The target was a DUF3828 domain-containing protein from Buttiauxella: MNIAKEKVQEFHVKYNEKEFDVIYDAILSKEFKESMNRDNGIPFMSNVYDIFGGYQNSELKKTNVITGFIGGEKIELFYYSNYKKYTVNELFVLKKENDSYKIIKVEYSNTQVRSGK

The starting binder was a nanobody, numbered here sequentially along its chain: QVQLQESGGGLVQSGGSLRLSCAASRNISEILYMGWYRQAPGNQRELVASILDDGRTKYVDSVKGRFTISRDIAENTVYLQMNSLNPEDTAVYYCKGFLFEGDILSPYWGKGTQVTVSS

The two are predicted to dock like this:
Amino acid sequence: MNIAKEKVQEFHVKYNEKEFDVIYDAILSKEFKESMNRDNGIPFMSNVYDIFGGYQNSELKKTNVITGFIGGEKIELFYYSNYKKYTVNELFVLKKENDSYKIIKVEYSNTQVRSGK
Amino acid sequence: QVQLQESGGGLVQSGGSLRLSCAASRNISEILYMGWYRQAPGNQRELVASILDDGRTKYVDSVKGRFTISRDIAENTVYLQMNSLNPEDTAVYYCKGFLFEGDILSPYWGKGTQVTVSS
């Protein structure tokens, strides 16, 4: 659990440094890369930065640990996250790959909460 | 599902102009980000110009002063006016849109249009 949360923190740090190639190559899983190749994945993160601005802080709202018979456990982390220009719900899905957790899914969803008021 | 259709590519001599169009199947006022990207053979796809829903624009340095991104809500289209073209501008140009679809932030790409600048 703590290692998965630390990986998400690493993601947000590298996002703010605009190190999107580092995120893609070192933080995202093979499974993520099969669904979104590098030519799409790096612009995806760059566009999120253009729309949302810099990451500020998050509140972890929900965690799920899904254990399976094959491939080990999957961790879902649901955040309520403040960016400079936008407040969104974030879903990070992580899975163990070799000796570390890697992010297999990042999803941003709209909120109806009046942020900044 | 959002569909994006590029047009206006072609062959032009160095120093010439082209205007690319990107027509959207959704109202472009609902799209948070529209952008033009290009990819030359053997290279990564790179940002050329973008426009946010609030009208802010961004350009890569190599096209500043030569290219202008704009949108026309009535025509539901985003444009890239390309002036003073040179052979290094030769690439496939792609339109990209980014919006919440069913509450989830999702990207959409066009199929691309070829721009070839001869010397």

The site had two parts. On the target's helices, the hydrophobic Phe44, Val48, Ile51 and Phe52 lay alongside the polar Asn47 and Asp50. Nearby ran a strand and loop from Glu107 to Asn110, met by the binder's CDR3. Every structure and binding effect we will discuss was computed, not measured. Each trial was compared with the reference, the best design up to that point.

## Trial 1: Position 33

We began with tyrosine 33 to leucine, in CDR1. The tyrosine had rested against the target's Asn47 and Ile51, hydrogen bonding to Asn47. Bearing this mutation, the binder was predicted to bind more strongly, and it became the reference.

Leucine touched both residues without the hydrogen bond, while the binder's Arg45 and Trp109 reached the target's Asp39 and Asn40, respectively. Nonpolar contact may have mattered more here than that bond.

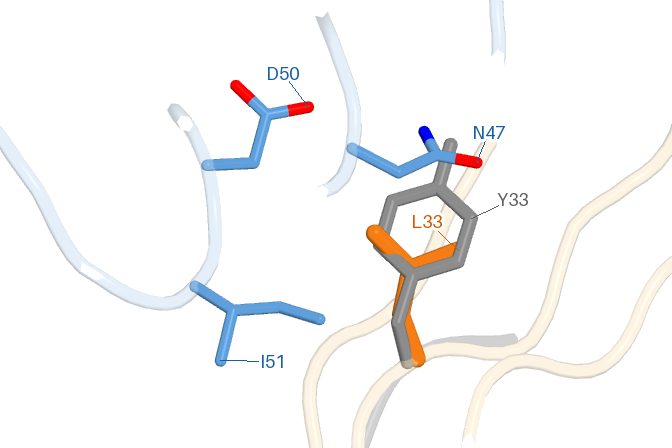
Tyrosine 33 to leucine beside the target's Asn47, Asp50 and Ile51, with the old side chain gray, the new one orange and target residues blue. Throughout, dashed lines are the polar contacts of just the one model drawn; the discussion ignores those that don't recur across predictions.

## Trial 2: Position 33

Next came leucine 33 to glutamine, replacing the side chain against the target's Asn47 and Ile51. Predicted affinity, set against the reference, was lower, so leucine stayed.

Glutamine kept those contacts and hydrogen bonded to Asn47 and Asp50, but the binder's Arg45 and Lys96 lost their hydrogen bonds to the target. The new bonds probably did not repay burying an amide beside Ile51.

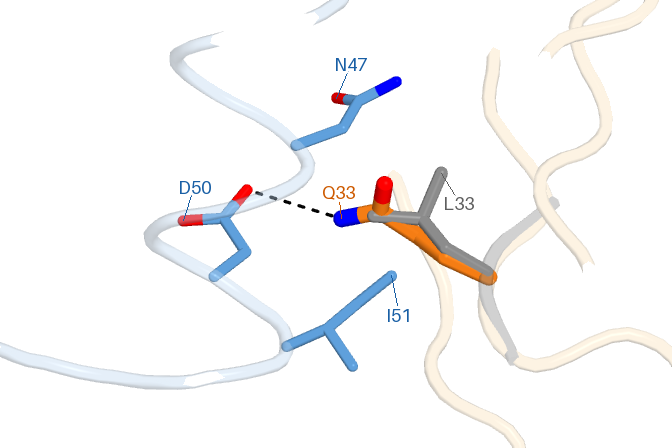
Leucine 33 to glutamine, with the target's Asn47, Asp50 and Ile51.

## Trial 3: Positions 98 and 103

In CDR3, phenylalanine 98 to leucine was paired with aspartate 103 to leucine. The ring had touched the target's Phe44, Asn47, Val48 and Ile51; the aspartate had touched its Arg114 and bonded to Asn110, backbone to backbone. Predicted engagement faded sharply, and the pair was dropped.

The binder could not be placed reliably, and neither mutation could be blamed individually.

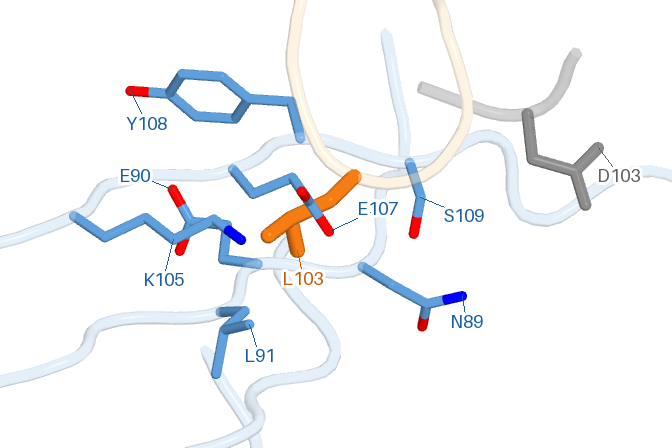
Aspartate 103 to leucine, overlaid on the earlier pose, near target residues including Glu107, Tyr108 and Ser109.

## Trial 4: Position 98

Phenylalanine 98 to aspartate replaced the ring lying against the target's Phe44, Asn47, Val48 and Ile51. Affinity was estimated to be far below the reference's, and the mutation was rejected.

Aspartate only grazed Phe44, and the binder's Arg45 and Lys96 lost hydrogen bonds. A short, charged side chain presumably left this largely hydrophobic patch uncovered.

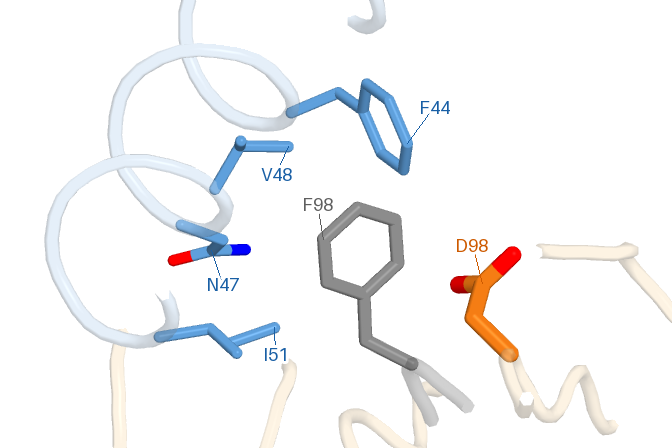
Phenylalanine 98 to aspartate, with the target's Phe44, Asn47, Val48 and Ile51.

## Trial 5: Positions 32 and 105

Leucine 32 to valine came with leucine 105 to phenylalanine. The first leucine, in CDR1, had touched the target's Ile51; the second, in CDR3, had met its Phe52 and Tyr108, sharing backbone hydrogen bonding with Tyr108. Taking on both brought a large predicted loss of binding, so neither was kept.

No dependable pose emerged. Valine may have been too short, or the ring too bulky.

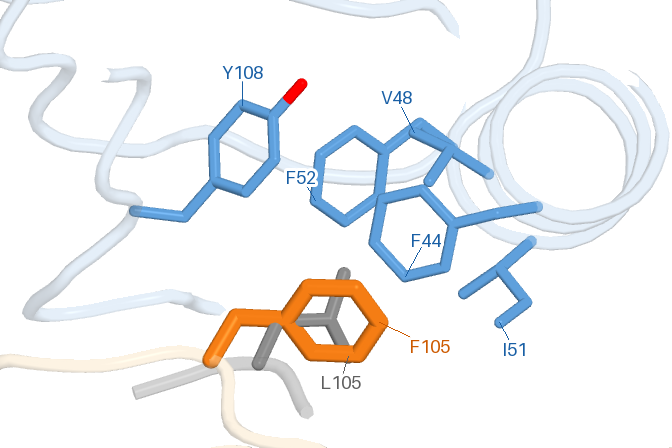
Leucine 105 to phenylalanine, with the target's Phe44, Val48, Ile51, Phe52 and Tyr108.

## Trial 6: Position 98

Phenylalanine 98 to isoleucine revisited the contact with the target's Phe44, Asn47, Val48 and Ile51. With this mutation, the binder was expected to bind more strongly, giving us a new reference.

Isoleucine kept those partners except Val48, and the binder's Leu105 now reached Phe44. A smaller side chain that was still hydrophobic may have let CDR3 settle more snugly.

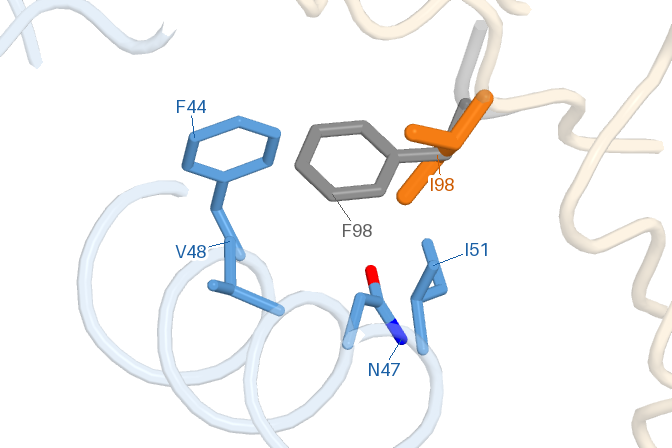
Phenylalanine 98 to isoleucine, with the target's Phe44, Asn47, Val48 and Ile51.

## Trial 7: Positions 32 and 58

Leucine 32 to tyrosine accompanied lysine 58 to asparagine. The leucine had touched the target's Ile51 and Tyr86, and the lysine, in CDR2, had formed a salt bridge with its Asp50. Against the reference, computed affinity was much lower, and both were discarded.

The pose was uncertain. Crowding by tyrosine or removal of the positive charge could each have been responsible.

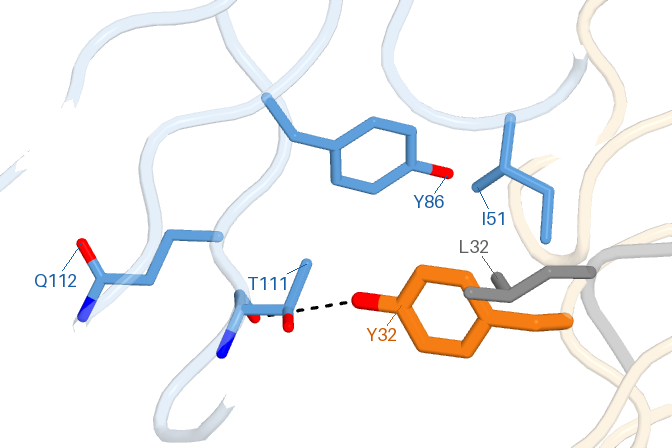
Leucine 32 to tyrosine, with the target's Ile51, Tyr86, Thr111 and Gln112.

## Trial 8: Position 105

Leucine 105 to tyrosine altered a residue nestled among the target's Phe44, Phe52 and Tyr108. Modelled engagement fell away steeply, so leucine remained.

There was no trustworthy pose to inspect, but a large ring with a polar tip plausibly fitted poorly among those aromatic side chains.

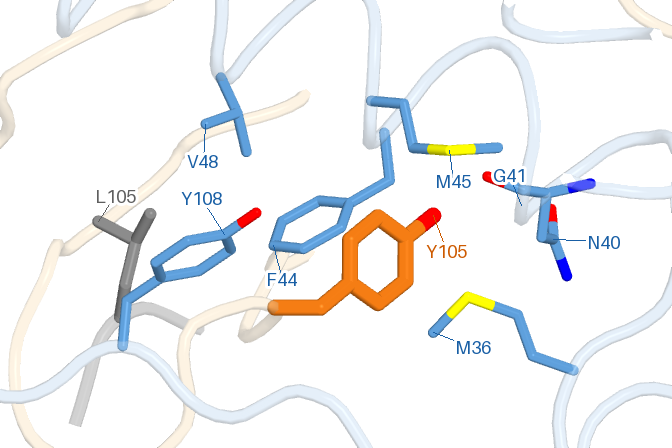
Leucine 105 to tyrosine, overlaid on the earlier pose, near target residues including Phe44, Val48 and Tyr108.

## Trial 9: Positions 33 and 106

Leucine 33 to tryptophan was combined with serine 106 to lysine. The leucine had touched the target's Asn47 and Ile51, while the serine had no lasting target contact. Estimated affinity was higher than the reference's, and both mutations were carried forward.

Tryptophan kept leucine's partners and also lay against Asp50, hydrogen bonding to it. Lysine found no regular partner. An indole offers both a broad nonpolar face and a hydrogen bond donor, which could explain the gain, though neither mutation was tested alone.

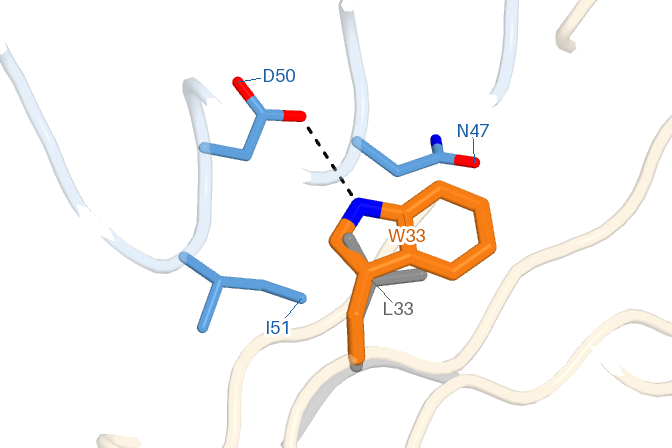
Leucine 33 to tryptophan, with the target's Asn47, Asp50 and Ile51.

## Trial 10: Positions 33 and 103

Tryptophan 33 to serine came with aspartate 103 to glutamine. The tryptophan had covered the target's Asn47, Asp50 and Ile51, and the aspartate's backbone had bonded to its Asn110. Adopting the pair meant a predicted loss of binding, so the reference stood.

Glutamine preserved the backbone bond, but serine touched only Ile51. The binder's Leu32 and Leu52 lost contacts, although its framework gained some. Reduced coverage of the helix was one possible cause.

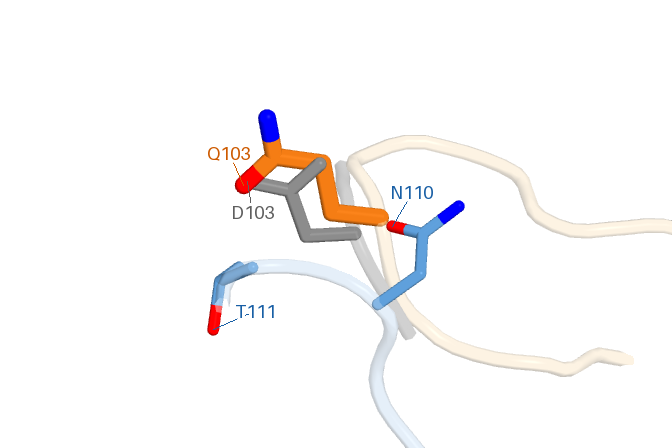
Aspartate 103 to glutamine, with the target's Asn110 and Thr111.

## Trial 11: Position 103

Aspartate 103 to tryptophan changed a residue whose backbone bonded to the target's Asn110. So modified, the binder was predicted to bind far less strongly, and aspartate was retained.

No convincing pose was found. The bulky ring may have hindered CDR3 from lying along the target's strand.

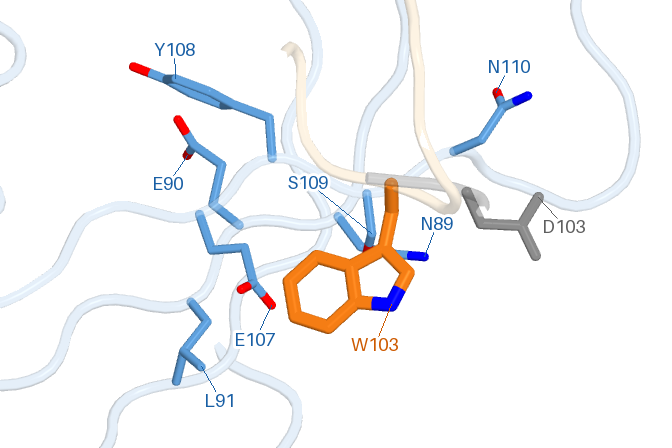
Aspartate 103 to tryptophan, overlaid on the earlier pose, near target residues including Tyr108, Ser109 and Asn110.

## Trial 12: Positions 33 and 104

Tryptophan 33 to lysine was joined by isoleucine 104 to leucine. The tryptophan had met the target's Asn47, Asp50 and Ile51, and the isoleucine its Glu107. Predicted affinity relative to the reference was much lower, and neither went forward.

Leucine still touched Glu107. Lysine touched Ile51, hydrogen bonded to Asn47 and formed a salt bridge with Asp50. Despite further polar contacts elsewhere, the binder's Tyr37 lost Pro43 and Asn47 on the target, and its Leu52 lost Ile51. The interface had perhaps shifted unfavorably, through either mutation.

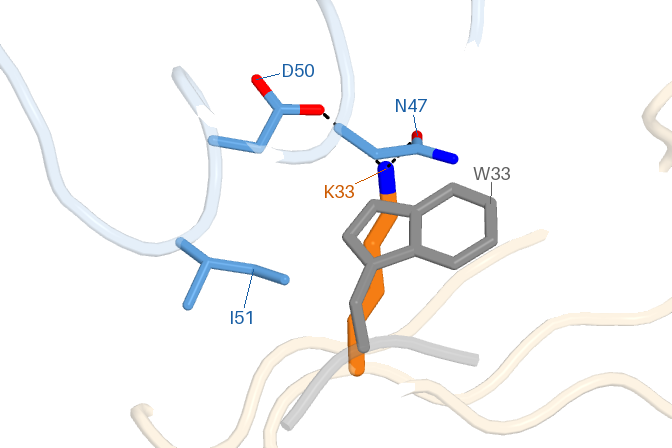
Tryptophan 33 to lysine, with the target's Asn47, Asp50 and Ile51.

## Trial 13: Position 103

Aspartate 103 to methionine returned to the backbone partner of the target's Asn110. Engagement was expected to weaken, so the reference was unchanged.

Methionine kept the backbone bond and added close contact with Asn110, so the contacts did not explain the loss. Aspartate may simply have suited the loop's shape better.

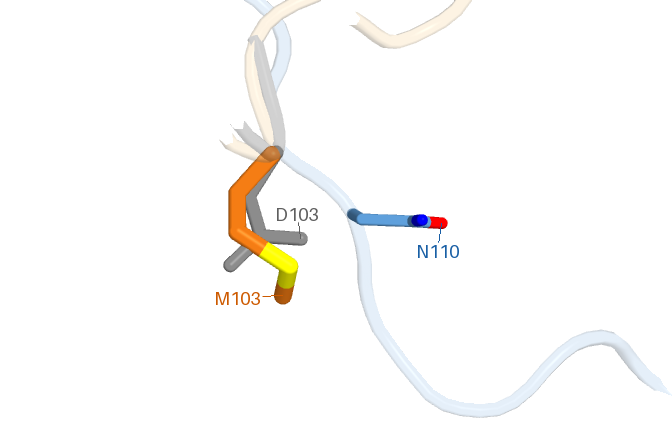
Aspartate 103 to methionine, with the target's Asn110.

## Trial 14: Position 96

Lysine 96 to serine, in CDR3, replaced a hydrogen bond donor to the target's Asn47. Affinity was estimated to be close to the reference's, and lysine stayed.

Serine made no persistent contact, and the binder's Trp33 loosened against the target's Asp50. New framework contacts with the target's Asp39, Asn40 and Asn47 may have compensated.

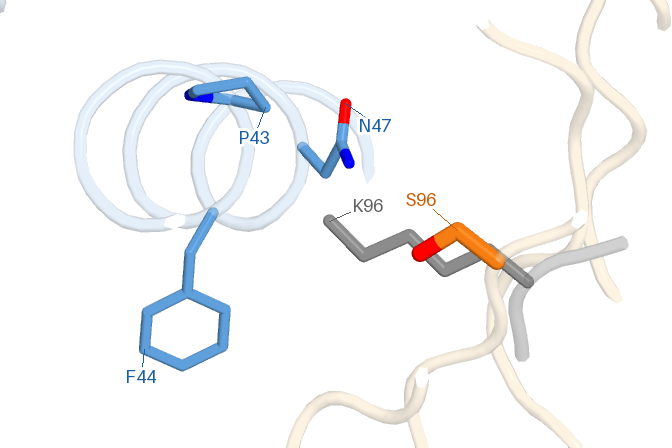
Lysine 96 to serine, with the target's Pro43, Phe44 and Asn47.

## Trial 15: Positions 105 and 107

Leucine 105 to proline was paired with proline 107 to asparagine. Both original residues had touched the target's Phe44, and the leucine also its Phe52 and Tyr108. Taking these on produced a large loss in modelled binding, and they were set aside.

The binder had no reliable placement. Proline lacks a backbone amide hydrogen and might have disrupted pairing with Tyr108, while asparagine might have suited Phe44 poorly.

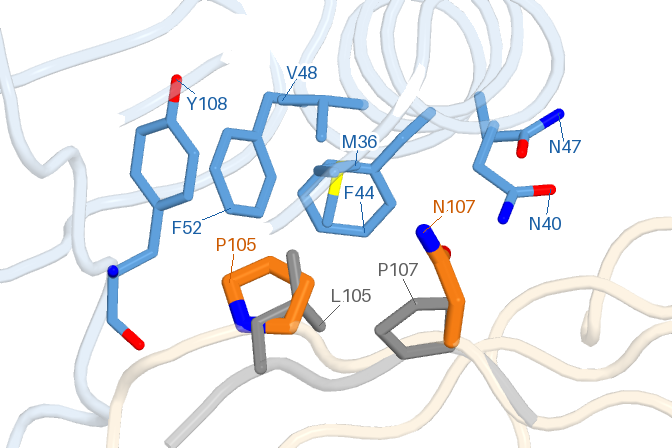
Leucine 105 to proline and proline 107 to asparagine, overlaid on the earlier pose, near target residues including Phe44, Phe52 and Tyr108.

## Trial 16: Positions 32 and 105

Leucine 32 to isoleucine came with leucine 105 to methionine. The former had touched the target's Ile51 and Tyr86, the latter its Phe44, Phe52 and Tyr108. Carrying both, the binder was predicted to bind much less strongly, so the leucines remained.

Methionine preserved those contacts and the backbone bond, but isoleucine lost Tyr86, and the binder's Trp33 eased away from the target's Asp50. Such modest changes hardly explained the drop; exact shape may have mattered at either position.

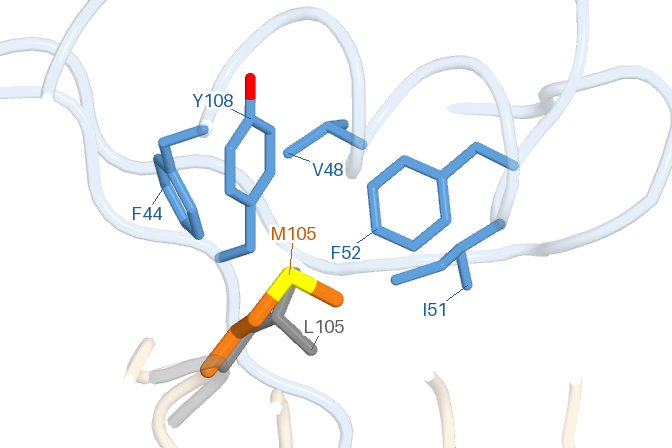
Leucine 105 to methionine, with the target's Phe44, Val48, Ile51, Phe52 and Tyr108.

## Trial 17: Position 56

Arginine 56 to leucine, in CDR2, removed a positive charge near the target's likewise positive Lys85. Computed affinity was similar to the reference's, and the mutation was not adopted.

Leucine had no stable partner. The binder's Asp53 lost a salt bridge to the target's Arg114, and its Phe100 lost the target's Tyr86. Any relief from repulsion was apparently small or offset.

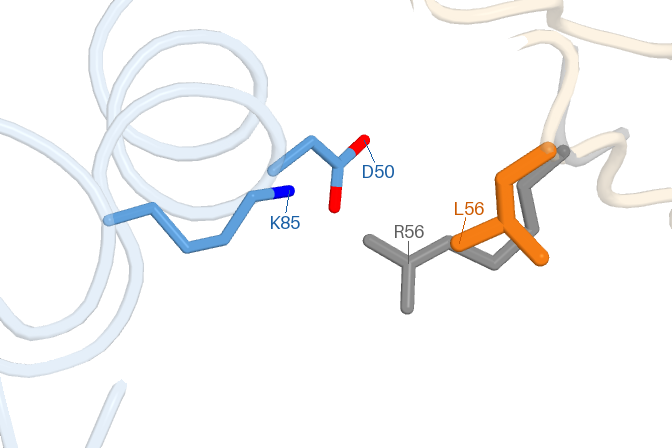
Arginine 56 to leucine, with the target's Asp50 and Lys85.

## Trial 18: Position 98

Isoleucine 98 to arginine changed the side chain resting on the target's Phe44, Asn47 and Ile51. Predicted engagement dropped sharply, and isoleucine was kept.

No pose could be trusted. As with aspartate, burying a charge against this patch was probably costly.

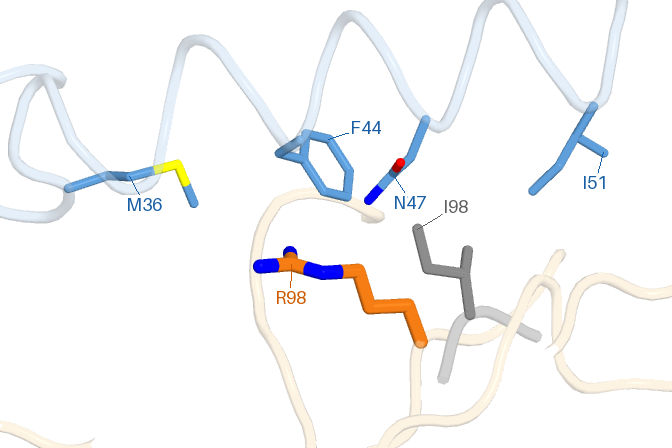
Isoleucine 98 to arginine, with the target's Met36, Phe44, Asn47 and Ile51.

## What this target wanted

The best design carried tyrosine 33 to tryptophan, phenylalanine 98 to isoleucine and serine 106 to lysine. It was predicted to bind far better than the start, with a confidently modelled interface.

Its sequence was: QVQLQESGGGLVQSGGSLRLSCAASRNISEILWMGWYRQAPGNQRELVASILDDGRTKYVDSVKGRFTISRDIAENTVYLQMNSLNPEDTAVYYCKGILFEGDILKPYWGKGTQVTVSS

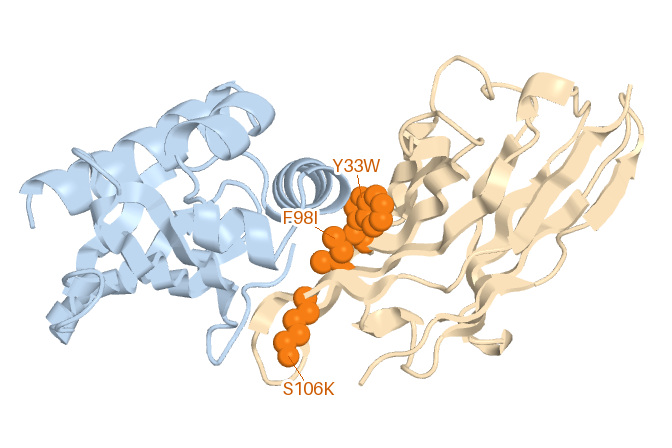
The final complex, with the target pale blue, the binder pale orange and side chains differing from the start as orange spheres.

The predictions favored hydrophobic cover for the target's Phe44, Ile51 and Phe52. On the binder, that meant compact, uncharged isoleucine at 98, leucine at 105, and nonpolar bulk at 33, best supplied by tryptophan alongside Lys106. They also favored keeping Asp103, whose backbone, with that of Leu105, paired with the target's Asn110 and Tyr108.

The binder's Leu32, Tyr37, Leu52, Phe100, Ile104 and Pro107, and the salt bridges from Asp53 and Lys58, completed the interface, though none was tested alone. Positions 56 and 96 each tolerated the one substitution tried.

The predictions argued against charge at 98, tyrosine at 105, large hydrophobic residues at 103, and giving up nonpolar surface at 33 merely to add polar contacts.